# Designing a minibinder against MobC

The target is MobC from Mucilaginibacter, a relaxosome protein involved in plasmid mobilization. The sequence used may represent just one domain.

Target sequence: MGRKKAAKPNEMLTEIIMLRVTKATYDKLENIRSKSDCRTIPEVARRIINLEKIIFFNKDASMDAPMEILISIQKELKAIGVNINQVTRNFNSMTGERQRWYQIKRAAQYYSQVDTKVSLLLTMISQLAKKWLQK

The site is a long, mostly helical surface, and the binder is a 77-residue miniprotein that lays two helices along it.

Starting binder: HDDDDEEVDELMAKIIKEMDKKIMLLKLALEMLKEQKKKVTDKEERKLIELLVKVLKEVLKEFMKFKKFLERLLKSI

This is the structural model for those sequences.
């Protein structure tokens, strides 16, 4: 007896559903697949059935949509961090209350940008947690 | 003049409070991801979880650093 095939007990795909669709429906699913993070038409169908958001990217790799979003968030957070460092240096070199007000307004703007990315990240994690609970 | 300083202080305190809420949520999410990492056997899912953990740690670090900056602004009055 050779080694058994690797089991994937936390894979969500343990059941098979077989159905026929019209050509129009098939073409719709293929169009979505080609423009999205989904690799196969069944994957598109599963996300639609589960009422999950399909993320449209220009890349094609496994688990690609969440990873592409994370890489983008990481890149944007690094850029925002550079801007915060500039605000900090400008604040340290400035005198007067009006200059302090200016830096506070800039800091609030940078906070808003970071908060938007944090909300996106938490939404992604919530979606992944829902997927894990379905197993 | 004194009213302006109090408006700024209230704005900064509100932002810091919102940041504390997000930091708490991020820490909870990080702990959940660490637990899921122990359960996962799929190689691609593990890579995603590891990247998520890395990104959350970086976000937490930057948020806490930014919060410290805002707290210094509040104390500079």

Every structure and binding effect here comes from computation, with nothing measured. Each step mutates the best binder so far, called the working design, and is compared with it.

## 1. K22R/L70F/R72K

What happens with K22R in the binder's first helix and L70F/R72K in its second?

Prediction: The trio is expected to enhance affinity and becomes the working design. R22 preserves lysine's salt bridge to target D115, while its broader tip adds packing on V118 and a hydrogen bond to S119. F70 rests against target A107 and Y111, where leucine only grazed A107. Position 72 trades a faint contact with target T88 for one with N92. The added contacts may help, but no mutation can be credited alone.

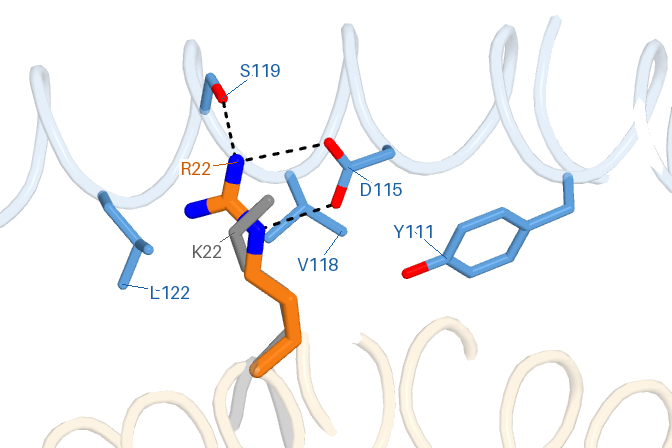
K22R beside target Y111, D115, V118, S119 and L122, with the old side chain gray, the new one orange and target residues blue. Dashes in these pictures mark polar contacts in a single prediction; some don't hold up in repeat predictions, and the text doesn't count them.

## 2. V8Q

Does a polar side chain matter early in the first helix?

Prediction: V8Q is predicted to bind about as well, and is not kept. Glutamine lies against target W101 as valine did, suggesting that this ring accepts either neighbor, although binder F70 loses contact with target Y111.

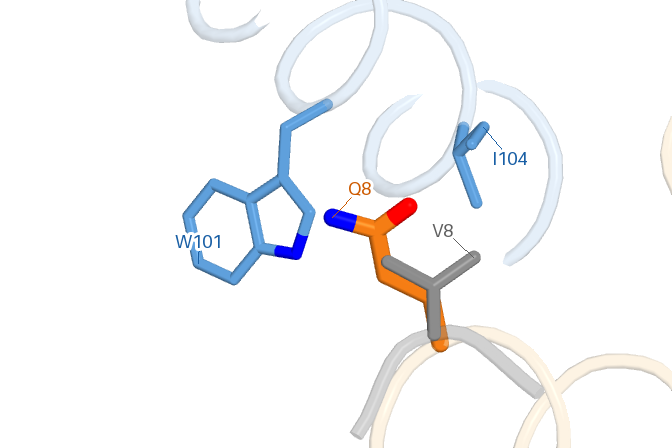
V8Q near target W101 and I104.

## 3. E58M

How does methionine compare with glutamate midway along the second helix?

Prediction: By the model, E58M is more likely to bind, and it joins the working design. Glutamate touched and hydrogen-bonded to target Q74. Methionine gives up that bond but spreads across Q74, L77 and K78. A flexible nonpolar chain plausibly suits the leucine and the hydrocarbon stems of its neighbors.

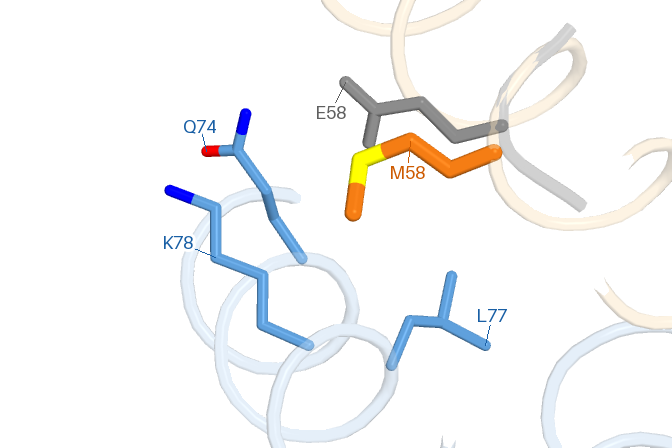
E58M with target Q74, L77 and K78.

## 4. L33Q/L56K

What if one leucine in each helix turns polar?

Prediction: The pair is expected to reduce affinity sharply and is dropped. Binder L33 covered target I125 and W132, and L56 covered L121 and I125. The variant cannot be placed reliably, so its contacts are unknown. Burying an amide and a charge in this oily patch is probably costly, though their effects cannot be separated.

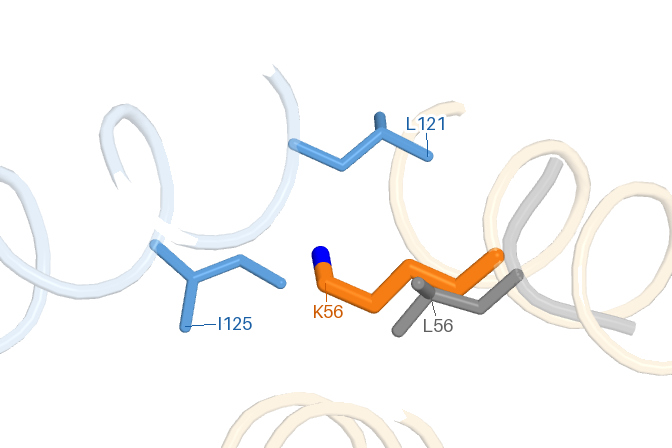
L56K near target L121 and I125, with the variant superimposed on the earlier design's pose.

## 5. F63Y

What does an added hydroxyl do in the second helix?

Prediction: Expected affinity is essentially unchanged, so F63 stays. Tyrosine retains phenylalanine's packing against target Y111, V114 and V118 and adds a hydrogen bond to D115. That bond may merely repay the cost of stripping water from both partners.

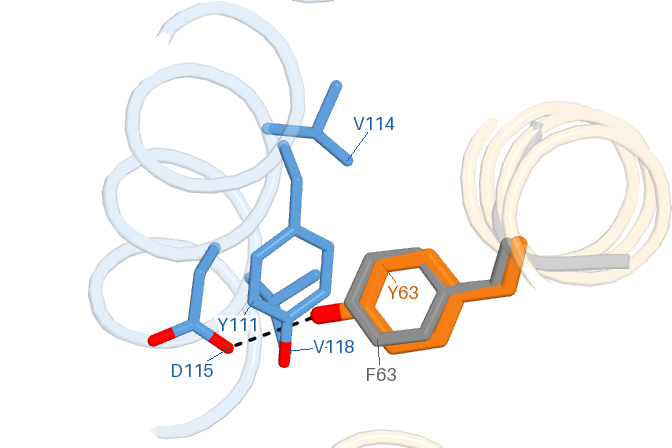
F63Y among target Y111, V114, D115 and V118.

## 6. Q36S/F63W/K72D

How does the binder fare with serine in the first helix, and tryptophan and aspartate in the second?

Prediction: This variant is predicted to bind worse and is set aside. S36 still meets target W132, W63 adds target D115 to the ring's existing partners, and D72 loses lysine's light touch on target N92. Elsewhere some contacts form, while binder A29, E45 and L48 lose target I125, M63 and L128, respectively. The bulkier ring might shift the helices, but any of the three could be responsible.

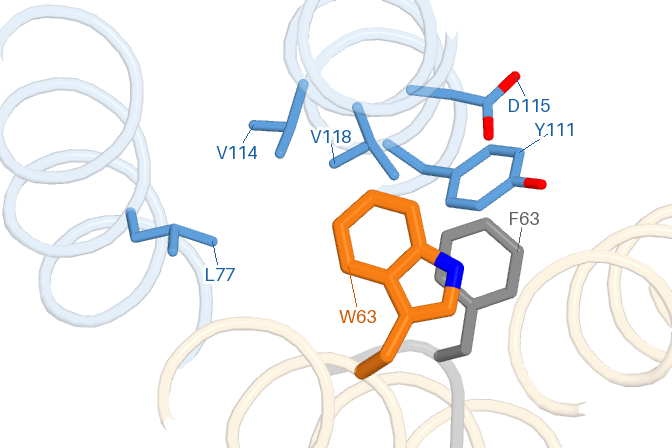
F63W with target L77, Y111, V114, D115 and V118.

## 7. D2S/E7A

What follows from removing two acids near the binder's N-terminus?

Prediction: Affinity is expected to rise, and both mutations are carried forward. Neither position, 2 in a loop or 7 in the first helix, touches the target consistently before or after. Contacts do not explain the gain: the only addition puts binder D5 near the similarly charged target E97. Less crowding of negative charge, or alanine's preference for helices, might contribute.

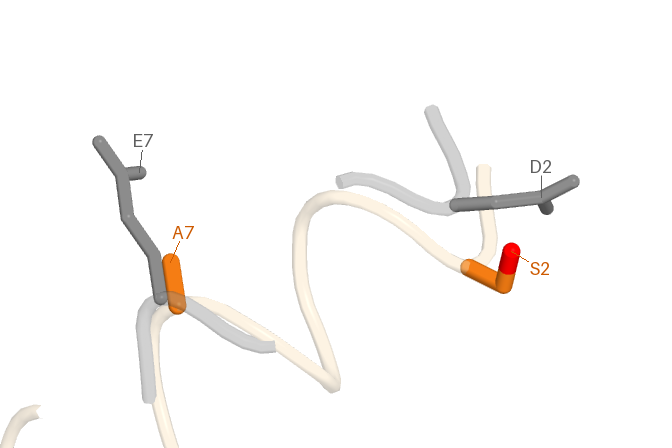
D2S and E7A, with no target residue close enough to be drawn.

## 8. E18Y/Q36N/L73P

What about two first-helix mutations together with a proline late in the second helix?

Prediction: The combination is about as likely to bind, by the model, and is not adopted. Y18 skims target Y111 as glutamate did, and N36 remains on target W132. P73 loses leucine's contacts with target F91 and I104. Proline usually disturbs helices, but new contacts may compensate, including binder F69 with target I104 and binder E45 with target K131.

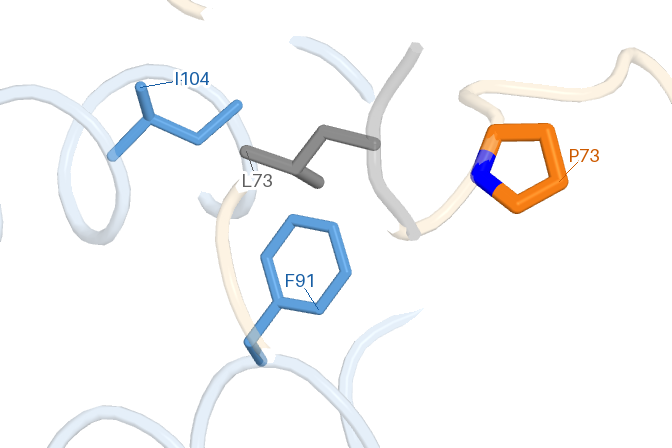
L73P near target F91 and I104.

## 9. L73V

And valine alone at that position?

Prediction: L73V is predicted to bind better and enters the working design. Valine keeps both of leucine's target partners, F91 and I104. Binder K65, F66 and F69 also gain contacts with target I84, A107 and I104, respectively. Perhaps a shorter side chain lets the helix settle closer while, unlike proline, preserving its own packing.

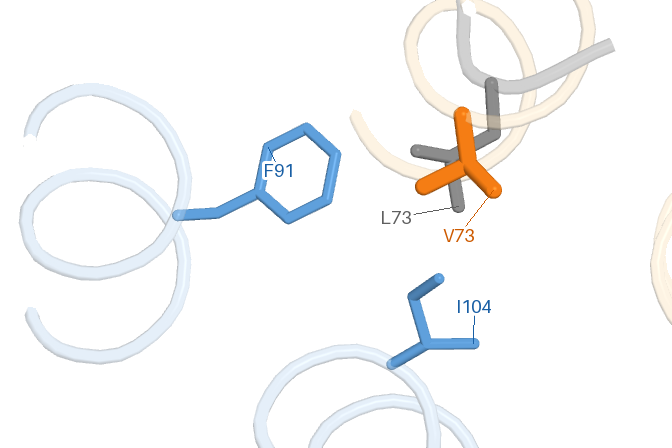
L73V against target F91 and I104.

## 10. V8Q/I15Y

Does V8Q behave differently alongside a new ring in the first helix?

Prediction: Modelled affinity holds steady, and the working design stands. Q8 again meets target W101. Y15 touches target A108 as well as isoleucine's partner Y111, but the extra reach brings no evident benefit in this pairing.

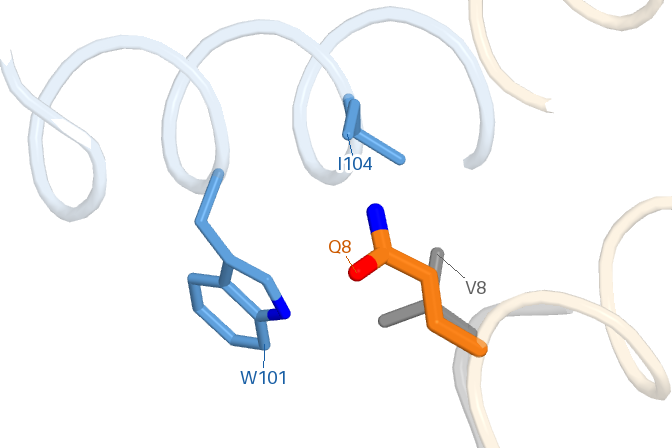
V8Q beside target W101 and I104.

## 11. S76M

What does a longer side chain do at the end of the second helix?

Prediction: S76M is predicted to bind neither better nor worse, so serine remains. Serine brushed target F91 and R100, whereas methionine packs against F91. This peripheral contact may be too exposed to matter much.

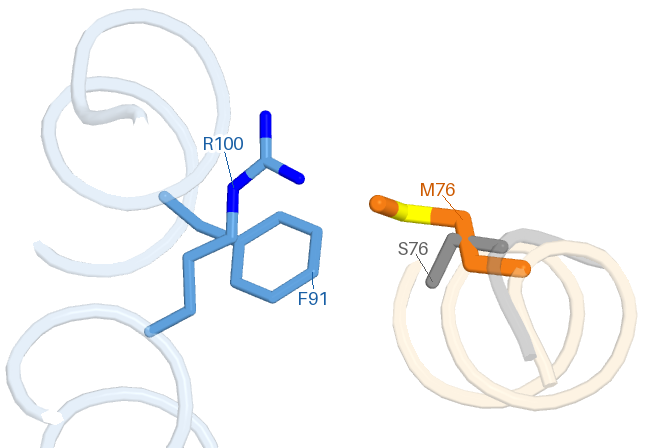
S76M near target F91 and R100.

## 12. V59A

What if a valine in the middle of the second helix shrinks?

Prediction: Little change in affinity is expected, and V59 is retained. Valine sat against target L77; alanine only grazes L77, V118 and L121. Small shifts nearby, such as binder V55 reaching target I73, may offset the lost bulk.

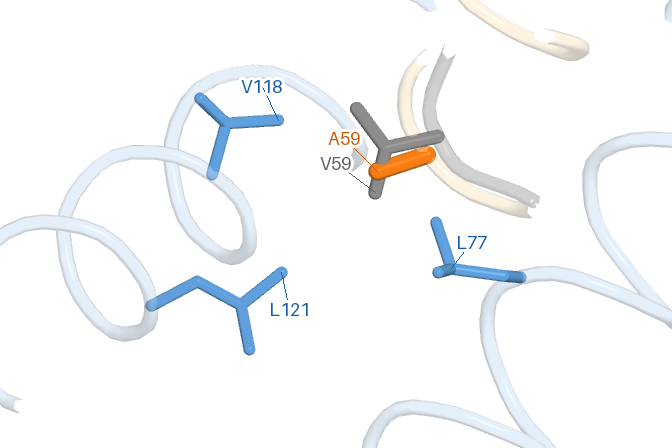
V59A with target L77, V118 and L121.

## 13. L52D

How does aspartate fare in place of a second-helix leucine?

Prediction: L52D is far less likely to bind, by the model, and is discarded. Leucine bridged target L70 and I125, while aspartate reaches only L70. The likely penalty combines lost packing with a charge buried among nonpolar side chains. This time a single mutation accounts for the loss.

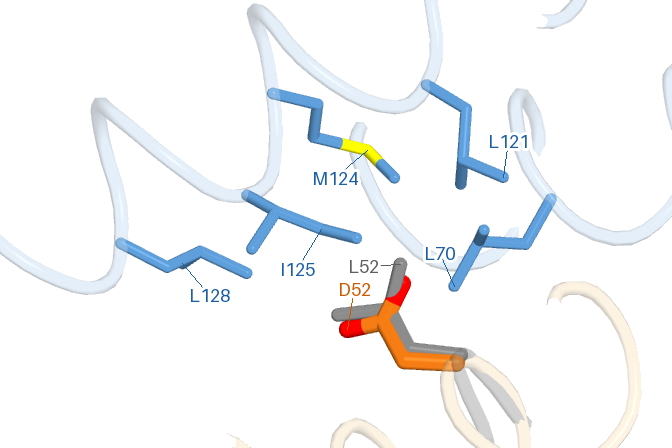
L52D amid target L70, L121, M124, I125 and L128.

## 14. Q36R

What does a positive charge do late in the first helix?

Prediction: The binder is predicted to bind much as before, so Q36 stays. Like glutamine, arginine lies on target W132, but it also approaches the positive target K135. Arginine often pairs well with aromatic rings, and repulsion may cancel any such benefit here.

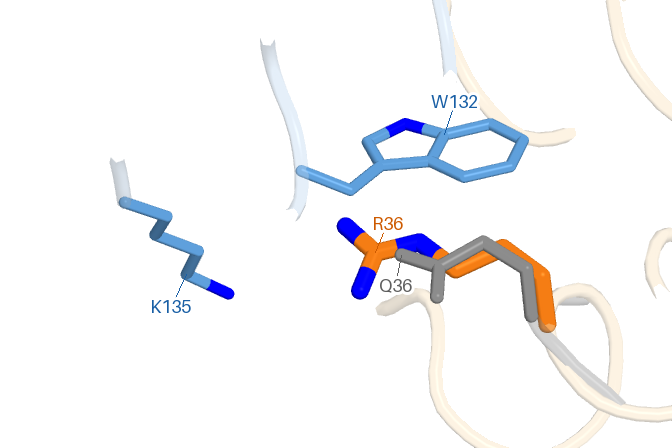
Q36R beside target W132 and K135.

## 15. E18K/L56T

What comes of a charge reversal in the first helix plus threonine in the second?

Prediction: Expected affinity stays level, and neither mutation is kept. E18 had no lasting target contact, whereas K18 forms a salt bridge to target D115. T56 loosens leucine's hold on target L121 and I125. A gain may balance a loss, or both may be minor; either way, position 56 tolerates a small uncharged residue in this combination.

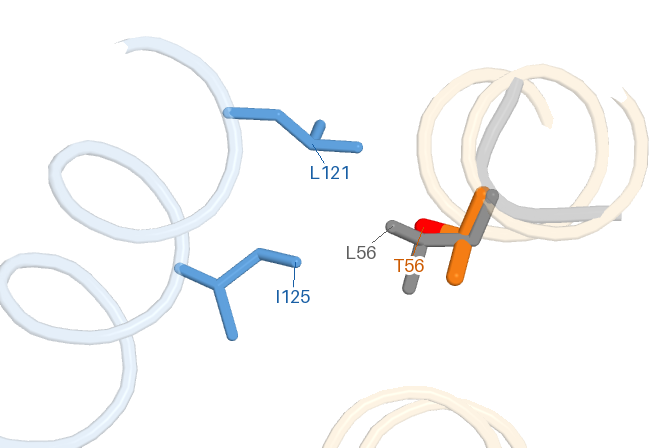
L56T near target L121 and I125.

## 16. L25F/L26F/L33F

What if three first-helix leucines become phenylalanines?

Prediction: The set is expected to reduce affinity, so the leucines remain. F25 packs on target L122 and I125, where leucine just skimmed L122. F26 adds target L121 and I125 to V118 and L122, and F33 keeps target I125 and W132. However, binder R22 loses its hydrogen bond to target S119, and binder A29 and M32 lose target I125 and A129. Together, the rings may prop the helix away.

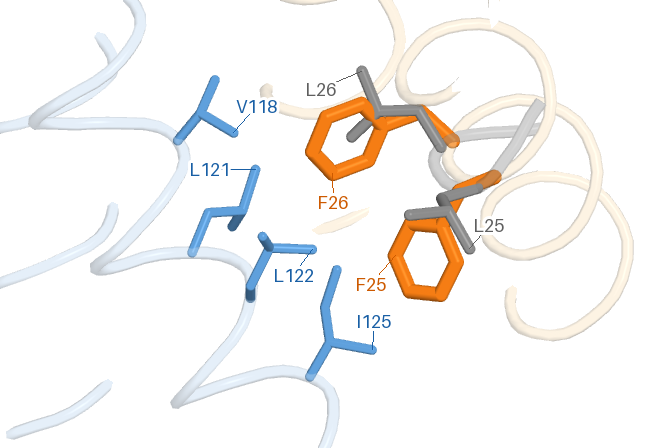
L25F and L26F with target V118, L121, L122 and I125.

## What this target wants

The best design carries D2S/E7A/K22R/E58M/L70F/R72K/L73V. It is predicted to bind far better than the starting binder, with a confidently modelled interface.

Final binder: HSDDDEAVDELMAKIIKEMDKRIMLLKLALEMLKEQKKKVTDKEERKLIELLVKVLKMVLKEFMKFKKFFEKVLKSI

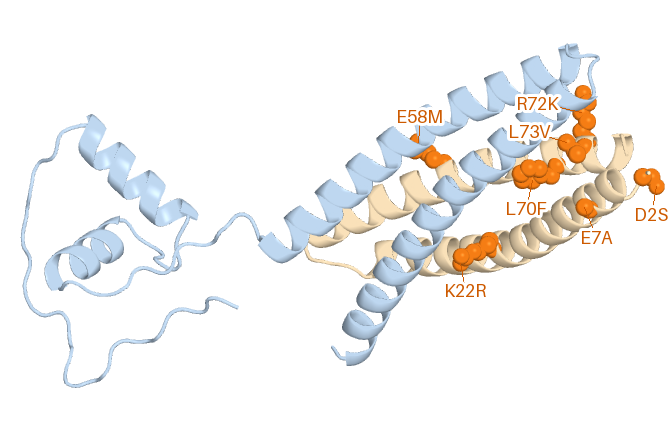
The final complex, with the target pale blue, the binder pale orange and side chains that differ from the start as orange spheres.

The predictions favor a long, closely fitted hydrophobic face. Binder L52, between target L70 and I125, has the clearest support, with L26, L33, L48 and L56 extending that aliphatic patch. Binder F63, F66, F69 and F70 cover the target from V87 and F91 to Y111 and V118, although 66 and 69 are untested.

The model also prefers flexible methionine at binder position 58 and compact valine at 73. R22, facing target D115 and S119, and a less acidic N-terminus are favored as parts of combined mutations. Positions 8, 36, 59 and 76 appear more permissive.

The predictions argue against a charge at binder position 52, the polar pair L33Q/L56K, the combination Q36S/F63W/K72D, and enlarging 25, 26 and 33 together. An extra contact does not necessarily raise predicted affinity, so the fit of both helices deserves as much attention as any one side chain.